Target, NosJ from Actinomycetes: MTSQRTTPRTPDGVPDLQEELAGLLQEDDPRRRLDSLETVVVLSYFARQAPGRTLPELPDAPRTIEGWVTWADQRSSAS

Starting binder, a 113-residue nanobody: QVQLQESGGGLVQAGGSLRLSCAASGNIAFNVNYGWYRQAPGKEREFVAAISGLGITKYADSVKGRFTISRDNAKNTVYLQMNSLKPEDTAVYYCASNNNKYWGQGTQVTVSS

The site combines a loop near the target's N-terminus with helical surfaces around Glu20, Tyr45 to Gln49, and Trp71 to Ser77. At the start, the binder's CDR1 lies against target Phe46, Arg53 and Trp71, CDR2 meets Val14, Pro15 and Glu20, and CDR3 reaches Asp73 and Ser76. Numbering is sequential along each chain, with no antibody scheme. All structures and binding effects here are computed, and none has been measured. Each round mutates the parent sequence, meaning the best design so far, and is compared with it.

Round 1 tries L54E, which is computed to be strongly unfavorable. In the parent sequence, this CDR2 leucine rests against target Glu20 and Tyr45 while its backbone hydrogen-bonds to Glu20. The variant has no reliable pose. A likely reason is that glutamate removes a hydrophobic contact and puts one negative charge beside another.

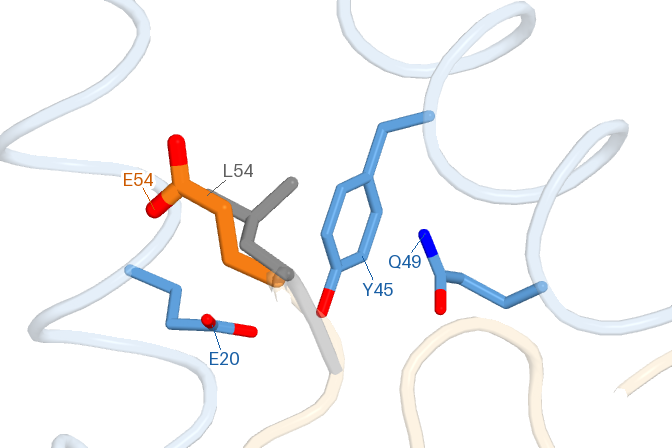
L54E laid onto the parent's pose near target Glu20, Tyr45 and Gln49, with the old side chain gray, the new one orange and target residues blue. In every panel, a dashed line is a polar contact in that particular model; the discussion ignores those that don't recur across predictions.

With A29L/V32W in round 2, the binder is predicted to bind more tightly. Neither small CDR1 residue had a consistent contact. Now Leu29 reaches target Phe46 and Leu55, and Trp32 covers target Leu17, Tyr45 and Ala72, although the binder's Phe30 loses touch with Leu55. The larger side chains plausibly fill unused hydrophobic surface, but their contributions can't be separated. Both enter the parent sequence.

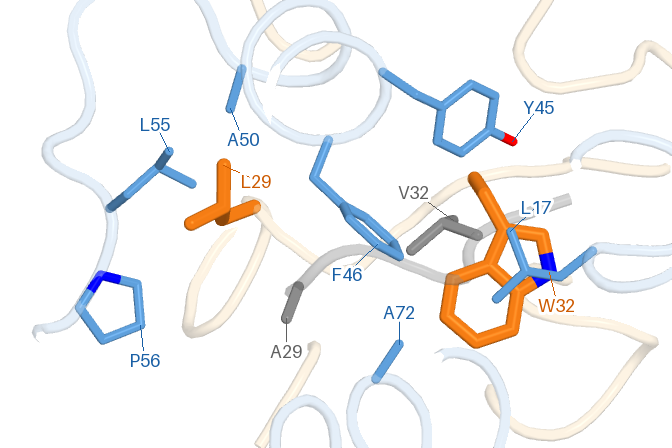
A29L/V32W with target Leu17, Tyr45, Phe46, Leu55 and Ala72.

Round 3, N31K, is computed to be favorable. The CDR1 asparagine only grazed target Gln49, whereas lysine hydrogen-bonds to that residue's backbone, perhaps thanks to its longer reach. The binder's N-terminus also gains contacts with target Ser76 and Ser77, while some with the target's N-terminal loop disappear. Lys31 is carried forward.

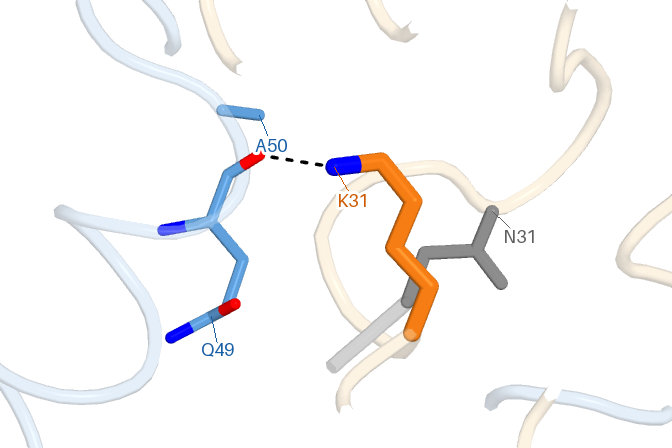
N31K beside target Gln49 and Ala50.

S52P, in round 4, is predicted to bind much more weakly. The CDR2 serine donates a hydrogen bond to target Glu20. Proline has no donor and sits against target Pro15 instead, and the binder's Leu54 also stops packing against Glu20. New framework contacts with target Pro8 and Pro11 apparently cannot compensate.

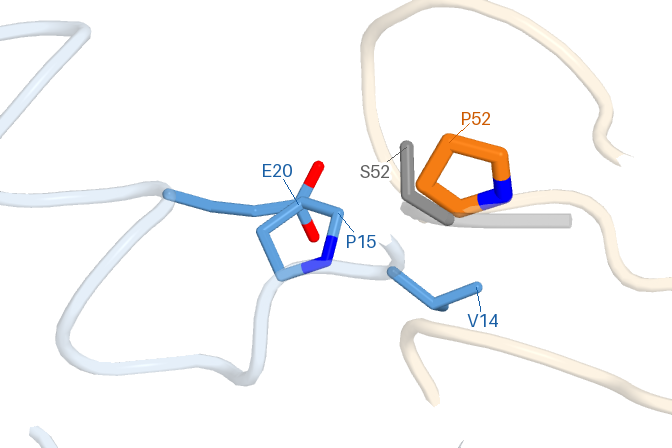
S52P with target Val14, Pro15 and Glu20.

Round 5 tests K101N, and the computed effect is unfavorable. Lys101 in CDR3 forms a salt bridge with target Asp73, while the shorter, neutral asparagine finds no lasting partner. Losing that charge pair is the simplest explanation, though the binder's Lys31 and Trp32 lose hydrogen bonds too.

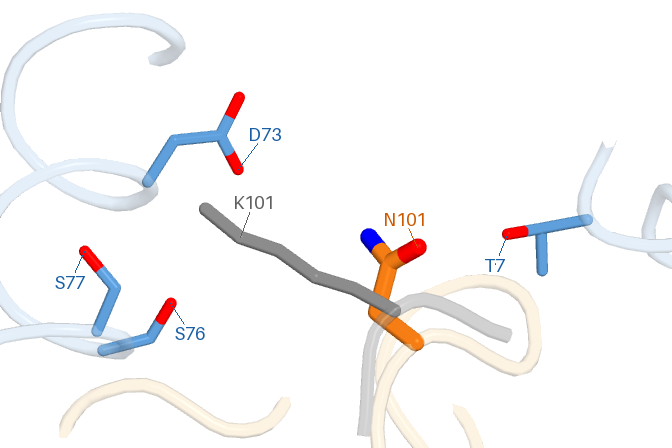
K101N with target Thr7, Asp73, Ser76 and Ser77.

For T57F/K58A in round 6, the prediction is much weaker binding. In CDR2, Thr57 only brushes target Val14, and Lys58 lies along target Asp12 and Gly13. The variant cannot be placed with confidence, so the cause could be the added bulk, the lost lysine, or both.

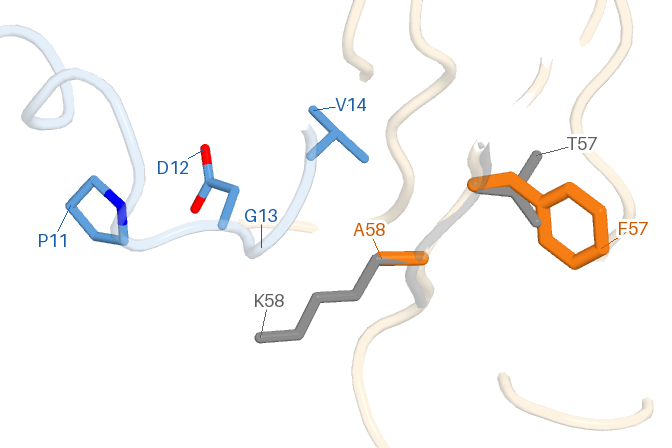
T57F/K58A laid onto the parent's pose by target Pro11, Asp12, Gly13 and Val14.

Round 7 combines L29A/G53S and is computed to be highly unfavorable. The binder's Leu29 had been nestled among target Ala50, Arg53 and Leu55, and its Gly53 backbone bonded to target Glu20. No dependable pose remains. Alanine presumably gives up packing while serine adds a side chain at a close approach, but this round cannot divide the blame.

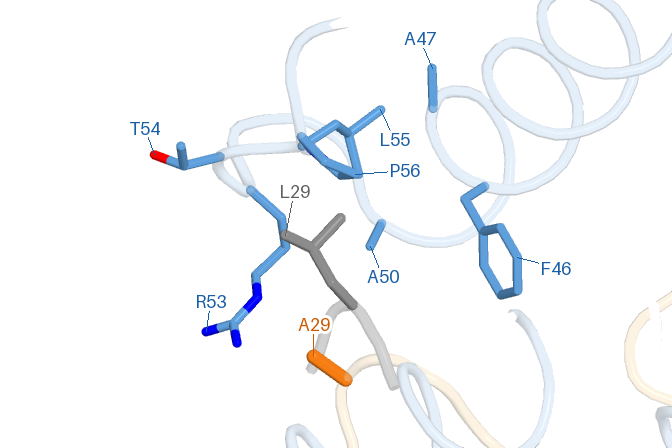
L29A among target Phe46, Ala50, Arg53 and Leu55.

G53S alone, in round 8, is predicted to bind far more weakly, so it could account for the previous result by itself. Serine keeps the backbone bond to target Glu20, touches Tyr45 and hydrogen-bonds to Gln49. However, the pose shifts, and the binder's N-terminus loses backbone bonds to target Ser76 and Ala78. The local gains seem to cost fit elsewhere.

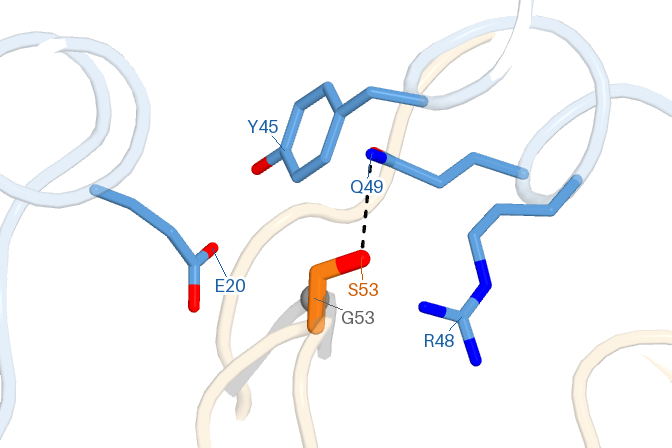
G53S with target Glu20, Tyr45, Arg48 and Gln49.

In round 9, F30A is computed to be very unfavorable. The CDR1 ring packs against target Trp71, Ala72, Arg75 and Ser76, and with only a methyl group left, the model finds no convincing pose. This suggests that Phe30 anchors the loop on the target's C-terminal helix.

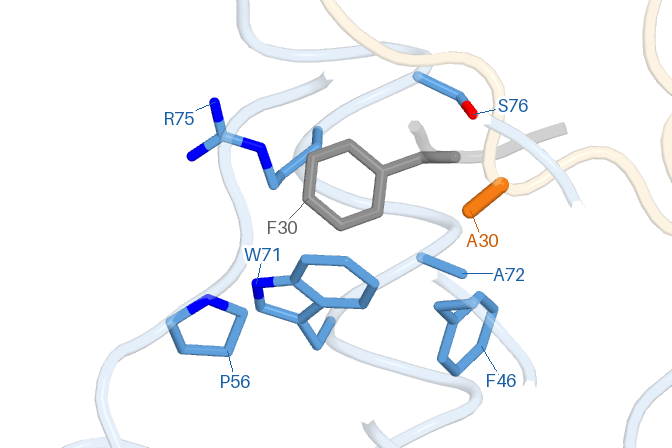
F30A facing target Trp71, Ala72, Arg75 and Ser76.

Round 10 brings F30S/S52K, with much weaker predicted binding. It removes that same ring and replaces the short hydroxyl bonded to target Glu20, leaving no trustworthy pose. Lysine could in principle pair with glutamate, but any such benefit fails to rescue this combination.

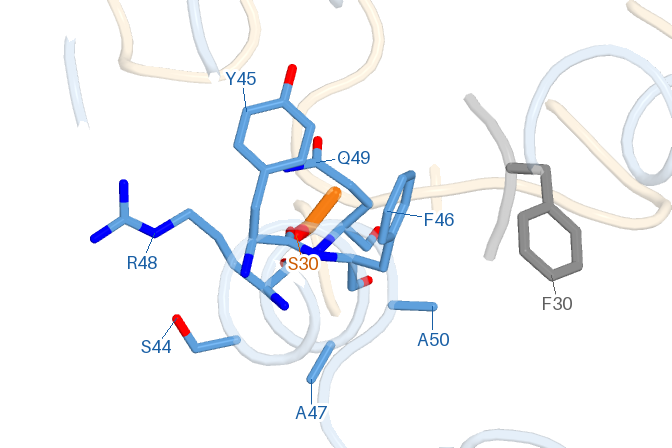
F30S laid onto the parent's pose near target Tyr45, Phe46 and Gln49.

The L54E/N99S pair in round 11 is computed to be strongly unfavorable. The binder's Leu54 had packed against target Glu20, Tyr45 and Arg48, while Asn99 in CDR3 touched target Asp16 and bonded to the Arg9 backbone. The variant's placement is uncertain. Since L54E did as much on its own, we learn little about Ser99.

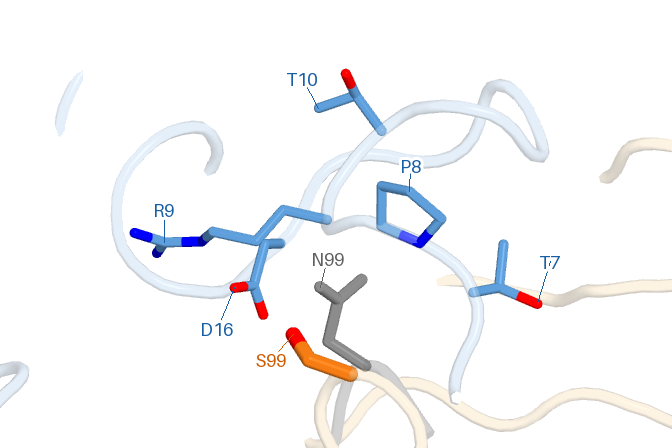
N99S laid onto the parent's pose near target Arg9, Thr10 and Asp16.

Round 12 makes L29F/N33R, and predicted binding is far weaker. Phe29 touches target Pro56 in place of leucine's Ala50, Arg53 and Leu55. Arg33, also in CDR1, trades asparagine's bond to the target Pro15 backbone for one to Val14 and spreads over Thr10 and Asp16. The binder's N-terminus loses contacts as well. Either bulkier residue may be disturbing the fit.

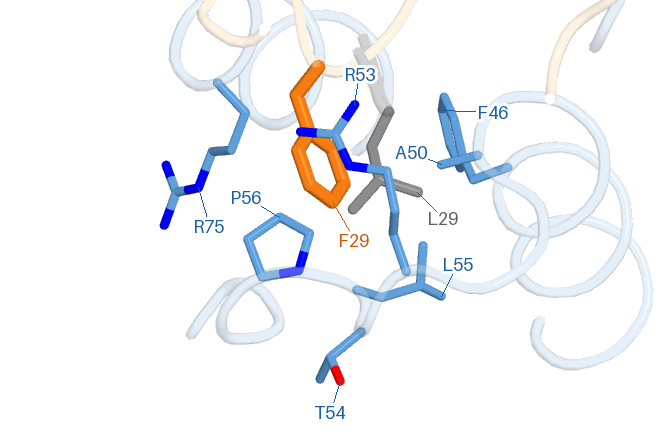
L29F with target Ala50, Arg53, Leu55 and Pro56.

G53N is computed to be unfavorable in round 13, though less so than serine. Asparagine retains the backbone bond to target Glu20 and adds bonds to Arg48 and the Tyr45 backbone. Meanwhile, the binder's Leu29 loses target Arg53, and its Trp32 loses a bond to target Asp16. Again, a side chain here appears to unsettle other contacts, although size alone doesn't predict the penalty.

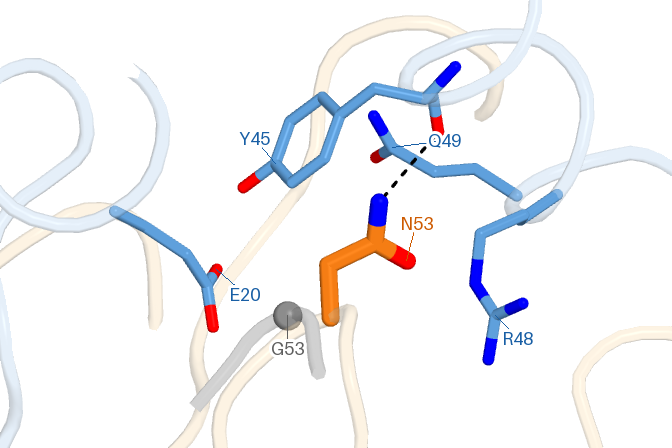
G53N with target Glu20, Tyr45, Arg48 and Gln49.

Round 14's N27V/S52N is predicted to bind much more weakly. Asn27 in CDR1 hydrogen-bonds to the backbone of target Arg75, Ser76 and Ala78, which a valine side chain cannot do. Asparagine at binder position 52 may also fit target Glu20 less well than serine. With no well-defined pose, neither explanation can be singled out.

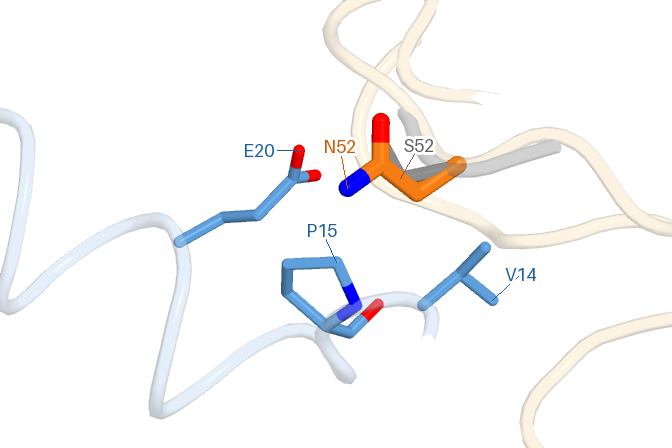
S52N laid onto the parent's pose by target Val14, Pro15 and Glu20.

In round 15, I28V is computed to be favorable. Valine keeps this CDR1 position's packing against target Ala50 and Arg53, so the local contacts don't explain the gain. The smaller residue may let the binder settle differently: its Phe30 reaches target Phe46, and CDR3 gains bonds to target Asp16 and Asp73, while its N-terminus loses contacts. Val28 joins the parent sequence.

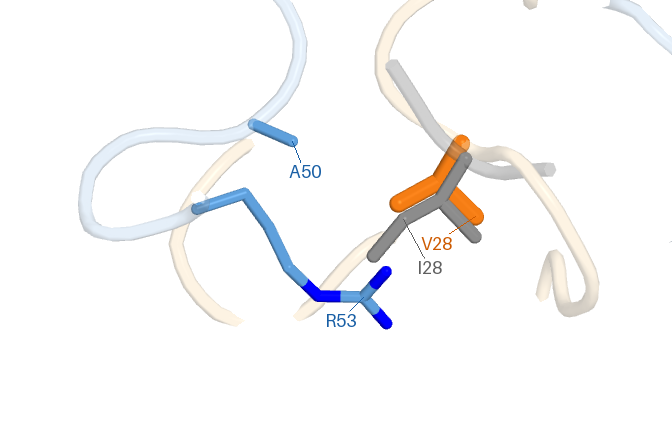
I28V against target Ala50 and Arg53.

Round 16 introduces G53K, for which far weaker binding is predicted. The binder's glycine backbone bonds to target Glu20 and Gln49, whereas the lysine variant has no credible pose. Even a charge complementary to Glu20 doesn't help, probably because this close backbone approach accommodates side chains poorly.

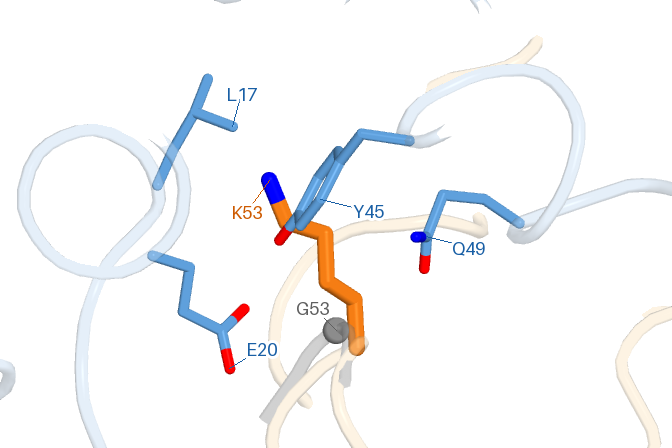
G53K laid onto the parent's pose among target Leu17, Glu20, Tyr45 and Gln49.

K31Q, in round 17, comes out as unfavorable in the calculation. In the current parent sequence, Lys31 bonds to the backbone of target Ser76, while glutamine merely skims target Gln49. Binder hydrogen bonds to target Asp16 and Asp73 also go. Lysine thus beats both neutral amides, perhaps through reach or charge, although its partner varies between models.

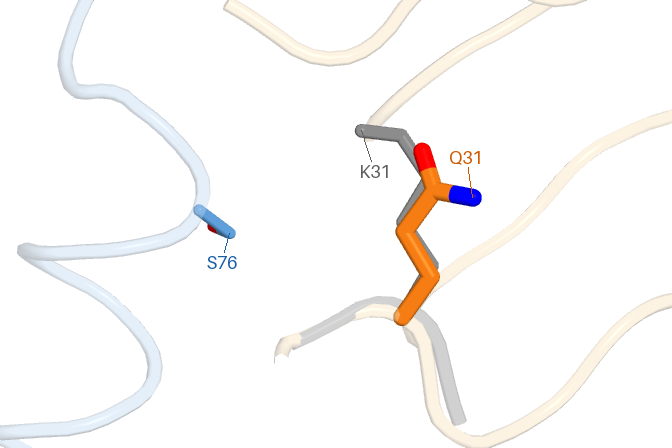
K31Q near target Ser76.

Round 18 pairs V28T/W32V and is predicted to bind much more weakly. Thr28 swaps packing on target Ala50 and Arg53 for a backbone bond to Arg53. Trp32 had covered target Leu17, Tyr45, Ala72 and Asp73 and bonded to Asp16, but valine hardly reaches the surface. Losing the indole is a plausible main cause, though it isn't tested alone.

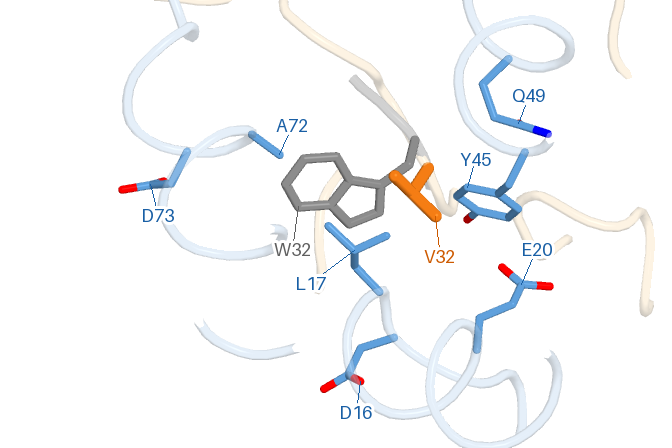
W32V with target Asp16, Leu17, Tyr45, Ala72 and Asp73.

With A50F/N99S in round 19, tighter binding is predicted. In CDR2, Phe50 extends alanine's contact with target Val14 to Pro15, a surface well suited to an aromatic ring. Ser99 largely gives up asparagine's packing on target Thr10 and its bond to Asp16. The binder's Leu29 and Trp32 also gain target Ala47 and Phe46, respectively. Added packing may outweigh the lost hydrogen bonds, but neither mutation is isolated. Both are kept.

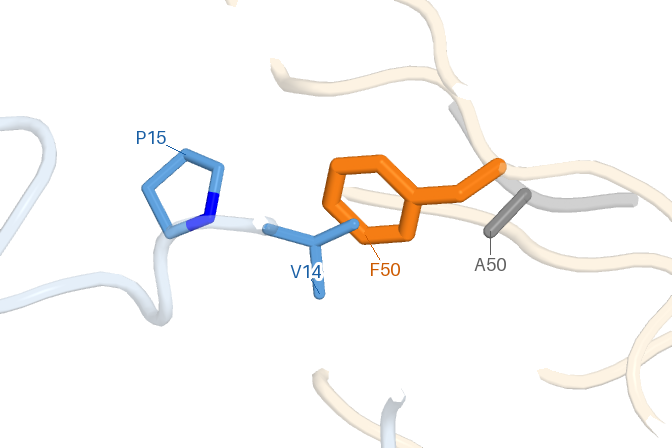
A50F against target Val14 and Pro15.

The best design overall carries I28V/A29L/N31K/V32W/A50F/N99S. It has a confidently modelled interface and is predicted to bind far more tightly than the start.

Its sequence: QVQLQESGGGLVQAGGSLRLSCAASGNVLFKWNYGWYRQAPGKEREFVAFISGLGITKYADSVKGRFTISRDNAKNTVYLQMNSLKPEDTAVYYCASNSNKYWGQGTQVTVSS

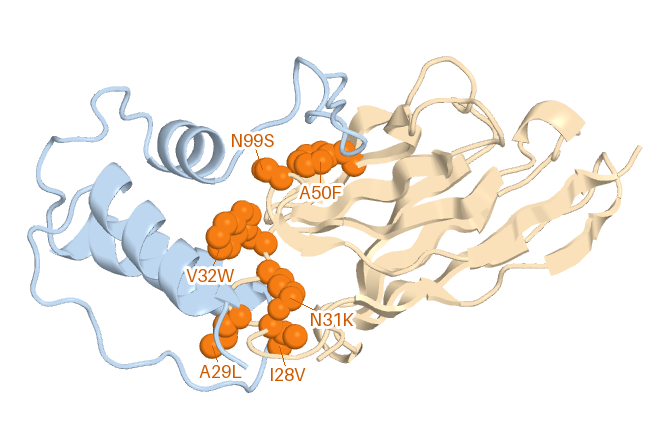
The final complex, with the target pale blue, the binder pale orange and side chains that differ from the start as orange spheres.

For this target, the predictions favor a hydrophobic CDR1 spread across the helices and the loop between them. That means a compact valine at binder position 28 against target Ala50 and Arg53, leucine at 29 toward Leu55, phenylalanine at 30 against Trp71 and Arg75, and tryptophan at 32 over Leu17, Tyr45 and Phe46. Support for Leu29 and Trp32 comes from paired mutations, as does that for the binder's Phe50 over target Val14 and Pro15.

Around target Glu20, the models prefer a closely fitted CDR2: serine at 52 to donate a hydrogen bond, glycine at 53 to bring the backbone near, and leucine at 54 for packing. At the edges, they favor binder lysines at 31 and 101, the latter paired with target Asp73. The binder's Asn27, bonded to the target backbone at Arg75, is also prudent to keep.

The computed results argue against shrinking the CDR1 aromatics, neutralizing those lysines, or putting proline at binder position 52, a side chain at 53 or an acid at 54. An extra local hydrogen bond is not enough to improve predicted binding if the rest of the interface loses its fit.